# Reading a nanobody's interface with RelE/StbE, edit by edit

The starting design is a 124-residue nanobody aimed at the mRNA interferase RelE/StbE from Pseudomonadota. Every structure here is computed, and every effect on binding is a judgment drawn from a predicted interface, not a measurement.

Target: MKTYELKFRKNALKEWNRLDATVRRQLSRKLMERLVEPRVESARLSDMPGCYKIKLVASGYRLIYQVIDGELVVLVIAIGKREADAAYRKAHIRLK

Starting nanobody: QVKLEESGGGLVQAGGSLRLSCAASERLLSSILIAWFRQAPGAEREFVAVIRWSDGSTYYADSVKGRFTISRDNAKVTVYLQMNNLKREDTAVYFCAVILIGTNPRRPEEVIYWGQGTQVTVSS

Co-folded model of the target and the binder:
């Protein structure tokens, strides 16, 4: 069974390191699941090919990642709170 | 869900050695760290050692450097902690822990999954 390697874009790593530990731990658990099976249809972002989201309902955080099958990589693009679609806007800009 | 099972704890005389094992229930991801923490009575859990699963690189707390060695066996999906020249202050419950790369492995609040722990008691 193939599993994916986790990588962070530089800006996303800064956002990751600024999270409080509880939020980071919750995102970590979900990321570990996605490293085994990264293409979750219900989490797909239709206007950003190959990108998916993880959301934490209680804290309102969103994480956007890109799946790169040729390299077996899950690349974290952006992390942000739900308000004003911060993570989505960041990811959209960063992938340009 | 990764389950961790520690073993190898027990009673040992000061100056003695023990080897702890941490067996994982399933194949481990390349992007994780496996760490050992310990907790003495009345204290908080403290970092002991960590190994990166992908390449075997290691890091140790100053208090155990030179006496403890962390290692892995990919085929058995197991991490070991070889503890030599044990001292009374090494008495604690030792916990195996899974941590995702990109975080500080020295902080127990970063741990995703904990094992149940194994008791190490060093007698004089």
């Amino acid at each position: 069974m193939k599993t994916y390697e986790l990588k962070f874009r530089k800006n996303a790593l800064k956002e990751w390191n600024r999270l409080d530990a509880t939020v980071r731990r919750q995102l970590s658990r979900k990321l570990m699941e996605r490293l085994v099976e990264p293409r979750v249809e219900s989490a797909r972002l239709s206007d950003m090919p190959g990108c998916y989201k993880i959301k934490l309902v209680a804290s309102g955080y969103r994480l956007i990642y890109q799946v790169i099958d040729g390299e077996l990589v899950v690349l974290v693009i952006a992390i942000g709170k739900r308000e004003a679609d911060a993570a989505y806007r960041k990811a959209h800009i960063r992938l340009k | 869900q990764v389950k961790l099972e520690e073993s190898g704890g027990g009673l040992v005389q000061a100056g003695g050695s023990l080897r702890l094992s941490c067996a994982a229930s399933e194949r481990l991801l390349s992007s994780i760290l496996i760490a050992w923490f310990r907790q003495a009575p009345g204290a908080e859990r403290e970092f002991v050692a960590v190994i990166r699963w992908s390449d075997g690189s290691t890091y140790y707390a100053d208090s155990v450097k030179g006496r403890f060695t962390i290692s892995r066996d990919n085929a058995k999906v197991t991490v070991y902690l070889q503890m030599n020249n044990l001292k009374r202050e090494d008495t604690a419950v030792y916990f195996c822990a899974v941590i995702l790369i990109g975080t500080n492995p020295r902080r127990p609040e970063e741990v995703i999954y904990w094992g149940q722990g194994t008791q190490v008691t060093v007698s004089s």

Residues are numbered sequentially along each chain, without an antibody numbering scheme.

The nanobody sits on the target through two loops. In CDR1, Leu29 rests on the target's Thr3, Met32 and Leu35, while Ser31 meets a target strand at Leu6. CDR3 lies across a helical surface that includes the target's Trp16, Arg24, Ser28 and Met32. Each mutant below is made from, and compared with, the parent sequence, meaning the best design up to that point.

## Aspartate in place of Leu100

Problem: Leu100 in CDR3 nestles among the target's Leu6, Trp16, Ser28 and Leu31. True or false: with aspartate here, the nanobody is predicted to bind less well than the parent sequence.

Solution: True, and by a wide margin. The mutant has no reliable placement on the target. Burying a charge among mostly greasy side chains is probably too costly.

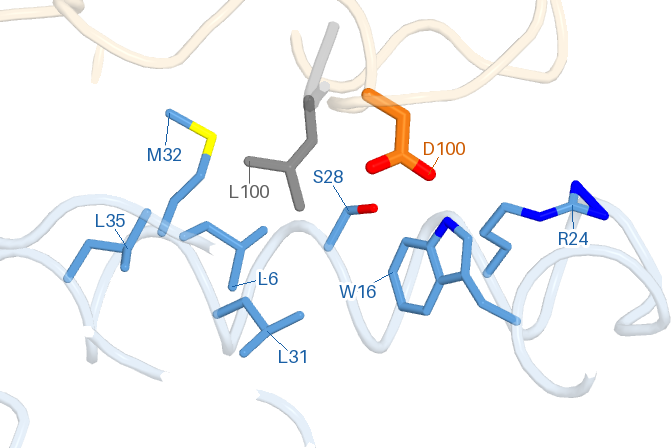
Aspartate in place of Leu100, overlaid on the parent's pose near target Leu6, Trp16, Ser28 and Leu31, with the old side chain gray, the new one orange and target residues blue. Dashes in these pictures mark polar contacts in a single prediction; the text counts only contacts that most of the models share.

## Tyrosine in place of Glu109

Problem: Glu109 in CDR3 touches the target's Ala21, and its backbone hydrogen-bonds to the target's Arg25. Could tyrosine here strengthen binding?

Solution: No, it likely weakens it. Both contacts persist, so they don't explain the drop. The bulky ring may simply suit this spot poorly.

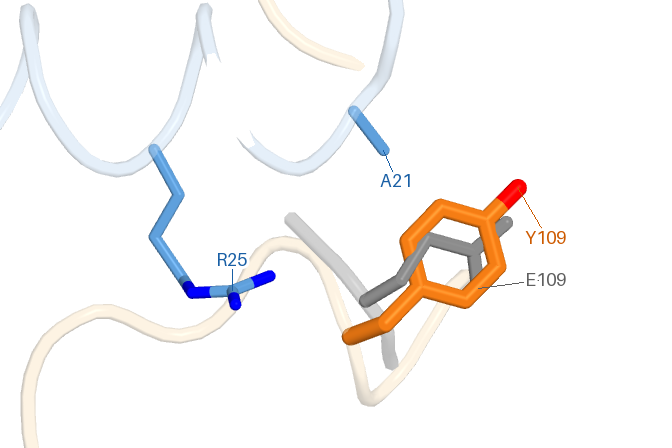
Tyrosine in place of Glu109, beside target Ala21 and Arg25.

## Phenylalanine in place of Arg27

Problem: Arg27 in CDR1 has no consistent contact with the target. How does a mutant with phenylalanine here fare against the parent sequence?

Solution: It is predicted to fare far worse, with no dependable binding pose. The contacts offer no explanation, though the edit might disturb the shape of CDR1.

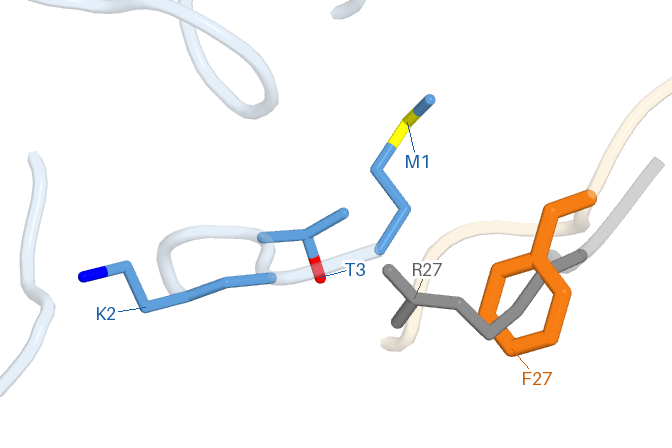
Phenylalanine in place of Arg27, with target Met1, Lys2 and Thr3.

## Phenylalanine in place of Thr103

Problem: Thr103 in CDR3 lies against the target's Trp16 and Arg24. What happens to binding with phenylalanine in its place?

Solution: Binding probably deteriorates sharply, and the complex no longer settles into a clear arrangement. A space that accommodates threonine may be too tight for an aromatic ring.

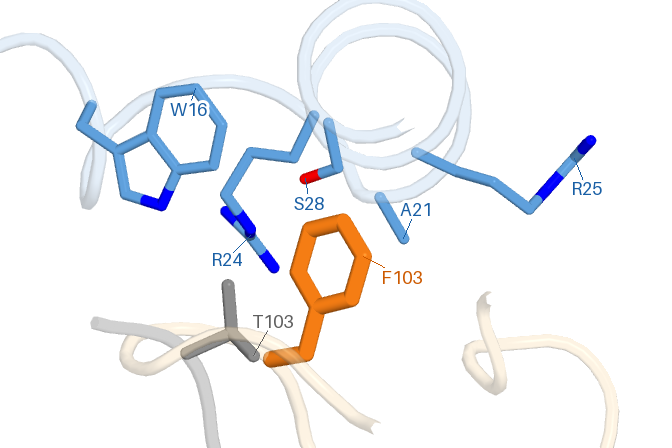
Phenylalanine in place of Thr103, near target Trp16 and Arg24.

## Serine in place of Arg107

Problem: Arg107 in CDR3 sits close to another positive charge, the target's Arg24. True or false: serine here lowers predicted binding.

Solution: True, and greatly. No trustworthy pose emerges. Removing a repulsion ought to help, so the contacts don't account for this. The arginine may support its own loop.

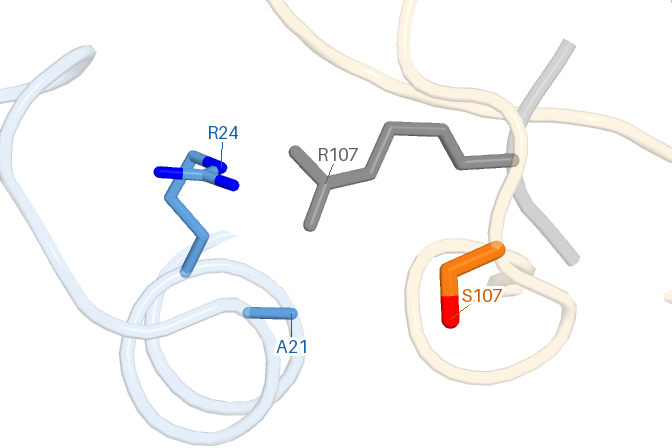
Serine in place of Arg107, with target Ala21 and Arg24.

## Methionine in place of Leu29

Problem: Leu29 in CDR1 leans on the target's Thr3, Met32 and Leu35. Could methionine here improve binding?

Solution: No, it likely reduces it. Methionine keeps the contacts with Thr3 and Met32 but loses Leu35. Branched leucine seems to fill this hydrophobic patch better than a slender, flexible chain.

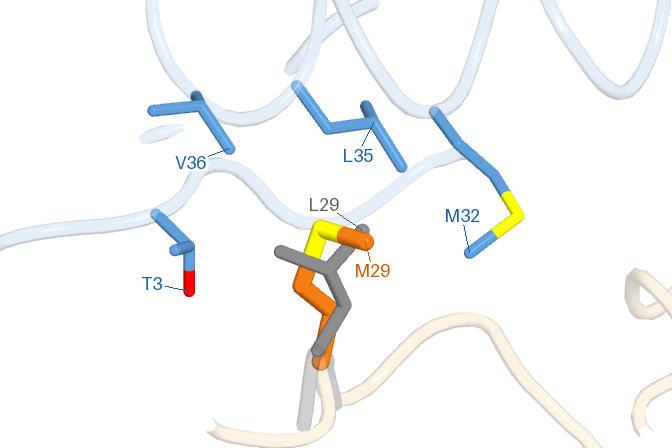
Methionine in place of Leu29, among target Thr3, Met32, Leu35 and Val36.

## Phenylalanine in place of Gly102

Problem: Gly102 in CDR3 makes a backbone hydrogen bond to the target's Trp16. How does the nanobody fare with phenylalanine here?

Solution: It fares better in the prediction, and this mutant becomes the parent sequence. The hydrogen bond stays, and the ring reaches the target's Leu6, Lys7, Phe8 and Leu13, although the nanobody's Ser31 stops packing against Leu6. The gain plausibly comes from covering a largely hydrophobic patch between strand and helix that glycine leaves open.

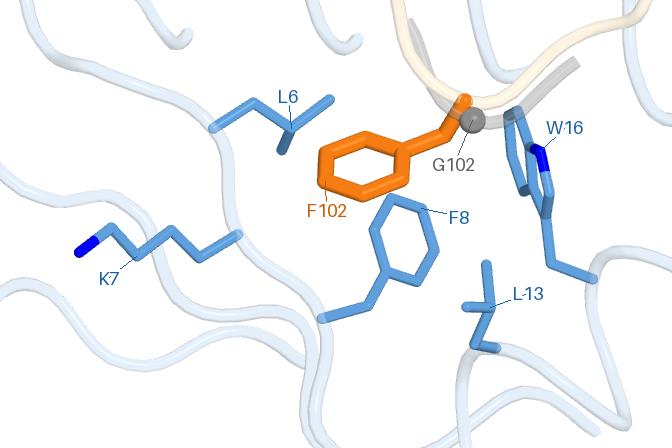
Phenylalanine in place of Gly102, with target Leu6, Lys7, Phe8, Leu13 and Trp16.

## Isoleucine in place of Leu100

Problem: Leu100 fills the space between the target's Leu6, Trp16, Ser28 and Leu31. What happens to binding with isoleucine here?

Solution: Binding probably stays level, and the parent sequence keeps leucine. Isoleucine touches the same residues, suggesting that size and hydrophobicity matter more than where the chain branches.

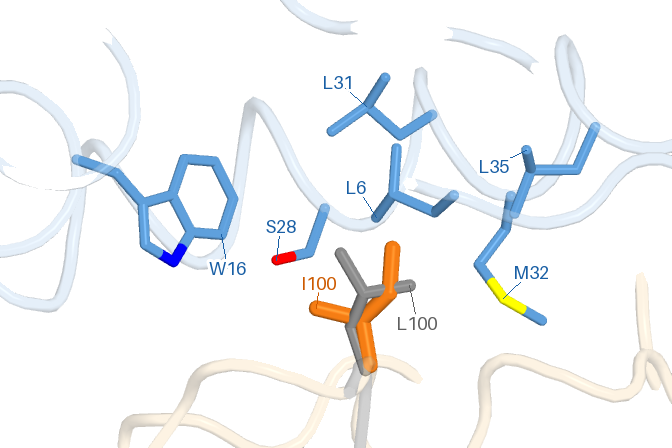
Isoleucine in place of Leu100, among target Leu6, Trp16, Ser28 and Leu31.

## Alanine in place of Val111

Problem: Val111 in CDR3 only grazes the target's Arg25. True or false: with alanine here, the nanobody is expected to bind less well.

Solution: False; predicted binding is about the same, and valine stays. Alanine brushes Arg25 just as lightly, so this side chain appears to add little to the interface.

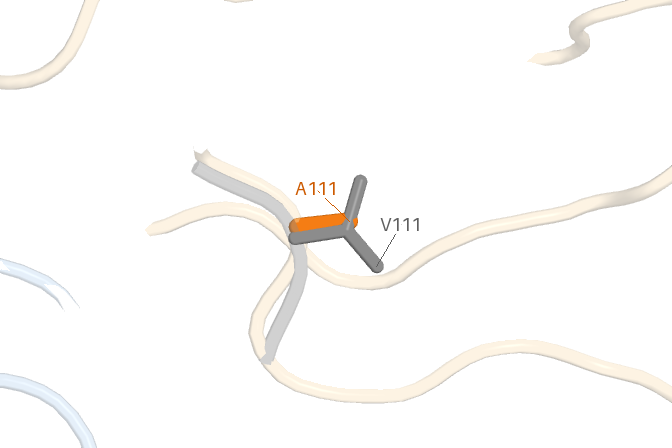
Alanine in place of Val111, with no target residue near enough to draw.

## Arginine in place of Ser31

Problem: Ser31 in CDR1 hydrogen-bonds to the backbone of the target's Leu6. Could arginine here boost binding?

Solution: No, it likely cuts binding severely, leaving the nanobody without a convincing pose. Serine's short hydroxyl arm can bond to a strand at close range, where a long, charged side chain probably cannot fit.

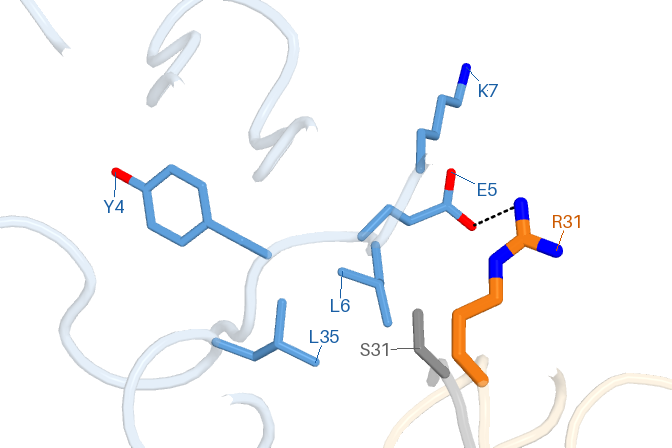
Arginine in place of Ser31, beside target Tyr4, Glu5, Leu6 and Lys7.

## Glycine in place of Thr103

Problem: Thr103 packs against the target's Trp16 and Arg24. How does a mutant with glycine here compare with the parent sequence?

Solution: It is predicted to fare much worse. Glycine holds no lasting contact, and new packing between the nanobody's Phe102 and Trp16 does not compensate. Since phenylalanine also does badly here, the position seems to need a modest side chain that fills the gap without crowding it.

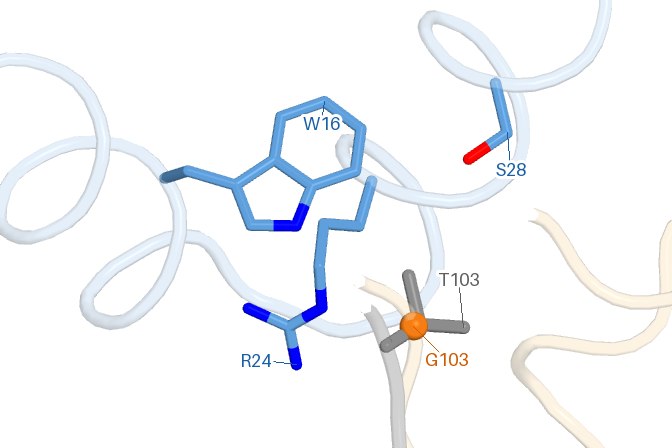
Glycine in place of Thr103, with target Trp16, Arg24 and Ser28.

## Tryptophan in place of Tyr113

Problem: Tyr113 in CDR3 rests on the target's Met32. What happens to binding with tryptophan here?

Solution: Binding probably holds steady, so tyrosine remains. Tryptophan also rests on Met32 and finds no new partner. Either ring seems able to cover the methionine.

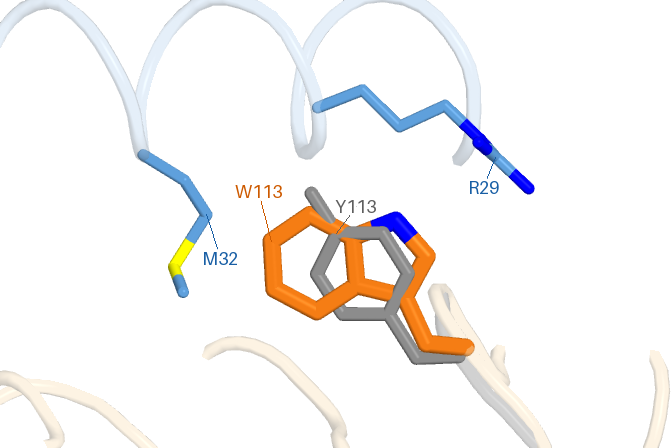
Tryptophan in place of Tyr113, near target Arg29 and Met32.

## Asparagine in place of Leu100

Problem: Leu100 contacts the target's Leu6, Trp16, Ser28 and Leu31. True or false: asparagine here weakens predicted binding.

Solution: True, and substantially. Asparagine touches and hydrogen-bonds to Ser28 but loses Leu6, Trp16 and Leu31. Alongside aspartate and isoleucine, this suggests that the pocket needs a hydrophobic occupant, and that even an uncharged polar group is a poor substitute.

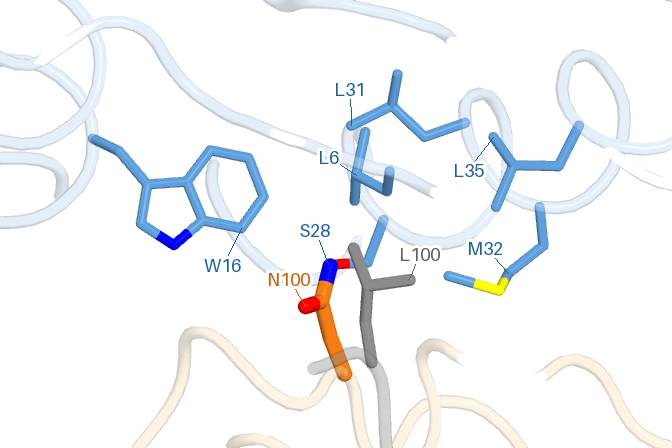
Asparagine in place of Leu100, with target Leu6, Trp16, Ser28 and Leu31.

## Serine in place of Phe102

Problem: Phe102 packs against the target's Leu6, Lys7, Phe8 and Leu13, with a backbone hydrogen bond to Trp16. Could serine here enhance binding?

Solution: No, binding likely falls steeply. Serine merely skims the target's Phe8, Leu13, Trp16 and Asn17, and the hydrogen bond is gone. The nanobody's Val98 also loses a contact with the target's Met32. Like glycine, serine is presumably too small to cover the patch.

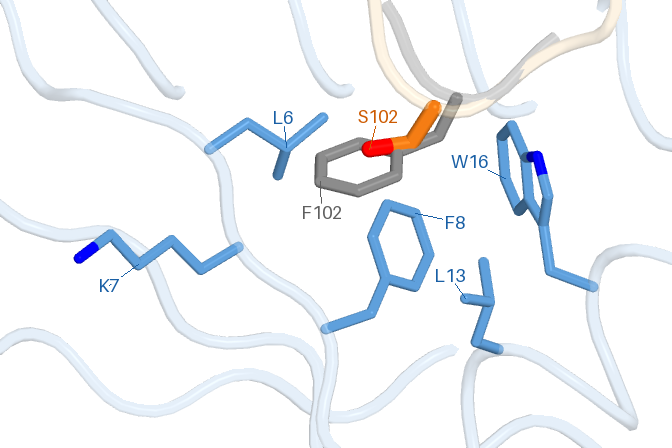
Serine in place of Phe102, with target Leu6, Lys7, Phe8, Leu13 and Trp16.

## Leucine in place of Ile99

Problem: Ile99 in CDR3 makes no regular contact with the target. How does the nanobody fare with leucine here?

Solution: It is predicted to fare better, and the edit joins Phe102 in the parent sequence. Leucine has no regular target contact either, so the contacts leave the gain unexplained. It may help position the loop that carries Leu100 and Phe102.

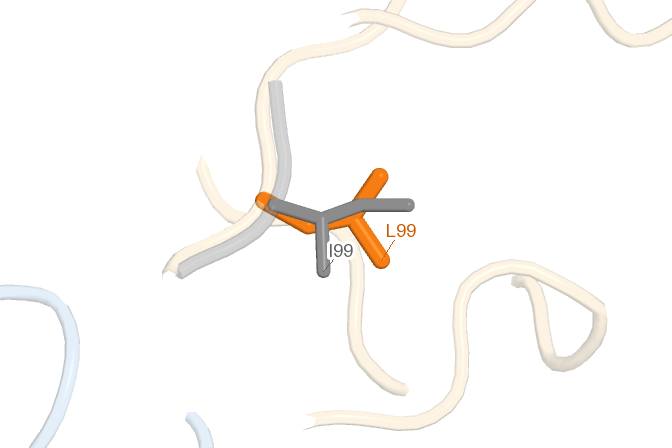
Leucine in place of Ile99, with no target residue within drawing range.

## Proline in place of Ile112

Problem: Ile112 in CDR3 lies along the target's Ser28, Arg29 and Met32. What happens to binding with proline here?

Solution: Binding probably changes little, and isoleucine is kept. Proline gives up Ser28, still packs against Arg29 and Met32, and adds a backbone hydrogen bond to Arg29. The nanobody's Leu100 now reaches Met32, and its Tyr113 reaches Arg29. These gains and losses seem to cancel.

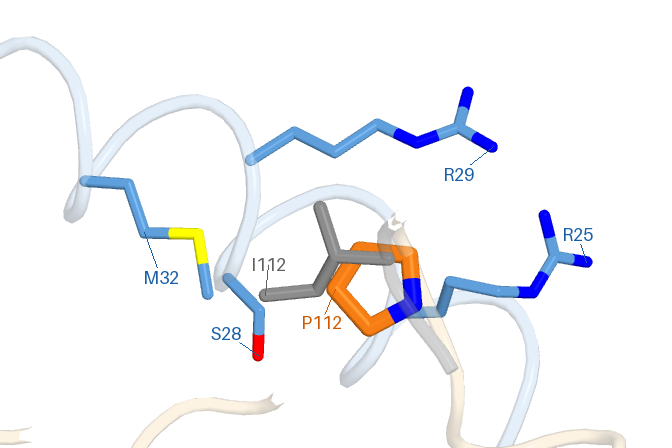
Proline in place of Ile112, beside target Ser28, Arg29 and Met32.

## Arginine in place of Glu110

Problem: Glu110 in CDR3 forms a salt bridge with the target's Arg24. True or false: arginine here leaves the nanobody a weaker predicted binder.

Solution: True, much weaker. The new arginine hydrogen-bonds to the target's Asn17 but presses against the like charge of Arg24. The nanobody's Phe102 loses its Leu6 contact and its bond to Trp16, and Thr103 parts from Arg24. Turning attraction into repulsion apparently unsettles neighboring parts of the loop.

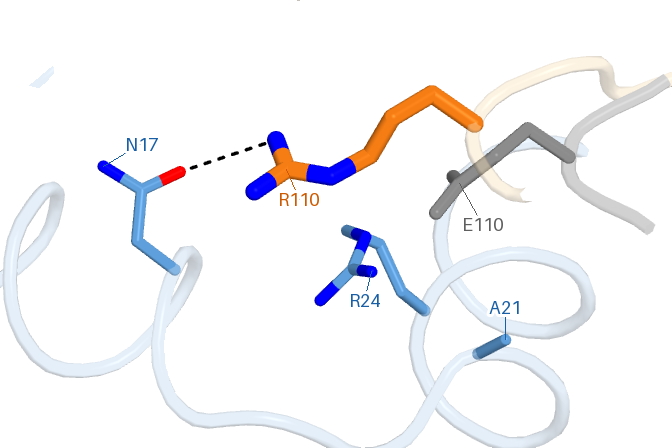
Arginine in place of Glu110, with target Asn17, Ala21 and Arg24.

## Alanine in place of Glu109

Problem: Glu109 touches the target's Ala21 and bonds through its backbone to the target's Arg25. Could alanine here increase binding?

Solution: No, binding likely stays level, and glutamate is retained. The Ala21 contact disappears while the backbone bond survives. The negative charge thus looks dispensable, which points to tyrosine's bulk as its likelier drawback here.

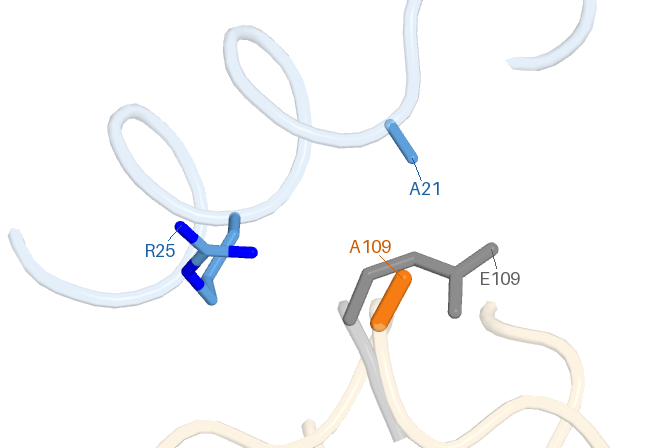
Alanine in place of Glu109, near target Ala21 and Arg25.

## Threonine in place of Arg106

Problem: Arg106 in CDR3 has no persistent target contact. How does a mutant with threonine here measure up to the parent sequence?

Solution: It is predicted to fare about equally, so the parent sequence stands. Threonine makes no persistent contact either. Unlike its neighbor Arg107, this arginine appears replaceable.

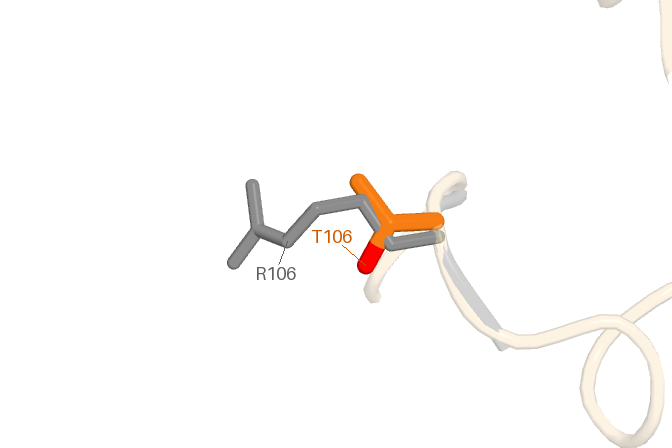
Threonine in place of Arg106, with no target residue close enough to show.

## The resulting design

The best design carries leucine in place of Ile99 and phenylalanine in place of Gly102. It is predicted to bind far better than the starting nanobody, with a confidently modelled interface. In that model, the nanobody's Arg27 also hydrogen-bonds to the backbone of the target's Met1, a possible clue to its sensitivity.

Final nanobody: QVKLEESGGGLVQAGGSLRLSCAASERLLSSILIAWFRQAPGAEREFVAVIRWSDGSTYYADSVKGRFTISRDNAKVTVYLQMNNLKREDTAVYFCAVLLIFTNPRRPEEVIYWGQGTQVTVSS

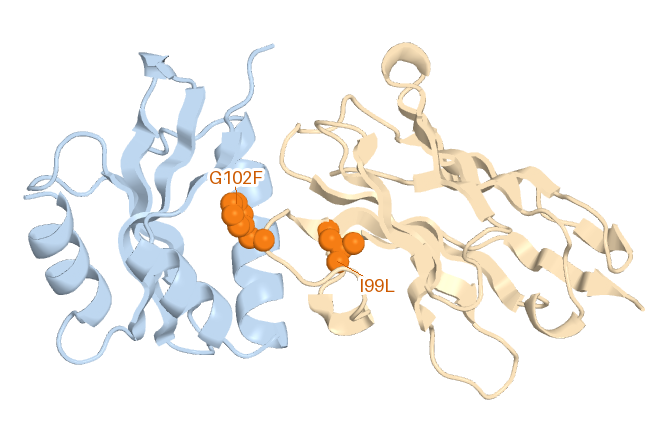
The whole final complex, with the target pale blue, the nanobody pale orange and the side chains that differ from the start as orange spheres.

## What this target wants from a binder

The predictions favor a hydrophobic center. Binder position 100 needs leucine or isoleucine against the target's Leu6, Trp16 and Leu31, and position 102 does best with phenylalanine over the target's Leu6, Phe8 and Leu13. Around the target's Met32, they favor leucine over methionine at binder position 29, and accept isoleucine or proline at 112 and tyrosine or tryptophan at 113.

The favored polar anchors are the binder's Ser31, bonded to the target's strand, and Glu110, paired with the target's Arg24. A compact threonine suits binder position 103. Leucine is preferred at 99 and the arginines at 27 and 107 are best kept, for reasons the contacts don't settle. Positions 106, 109 and 111 each tolerate a smaller residue.

The predictions disfavor polar or charged side chains at binder position 100, small ones at 102, glycine at 103, bulk at 31, 103 or 109, and a positive charge at 110.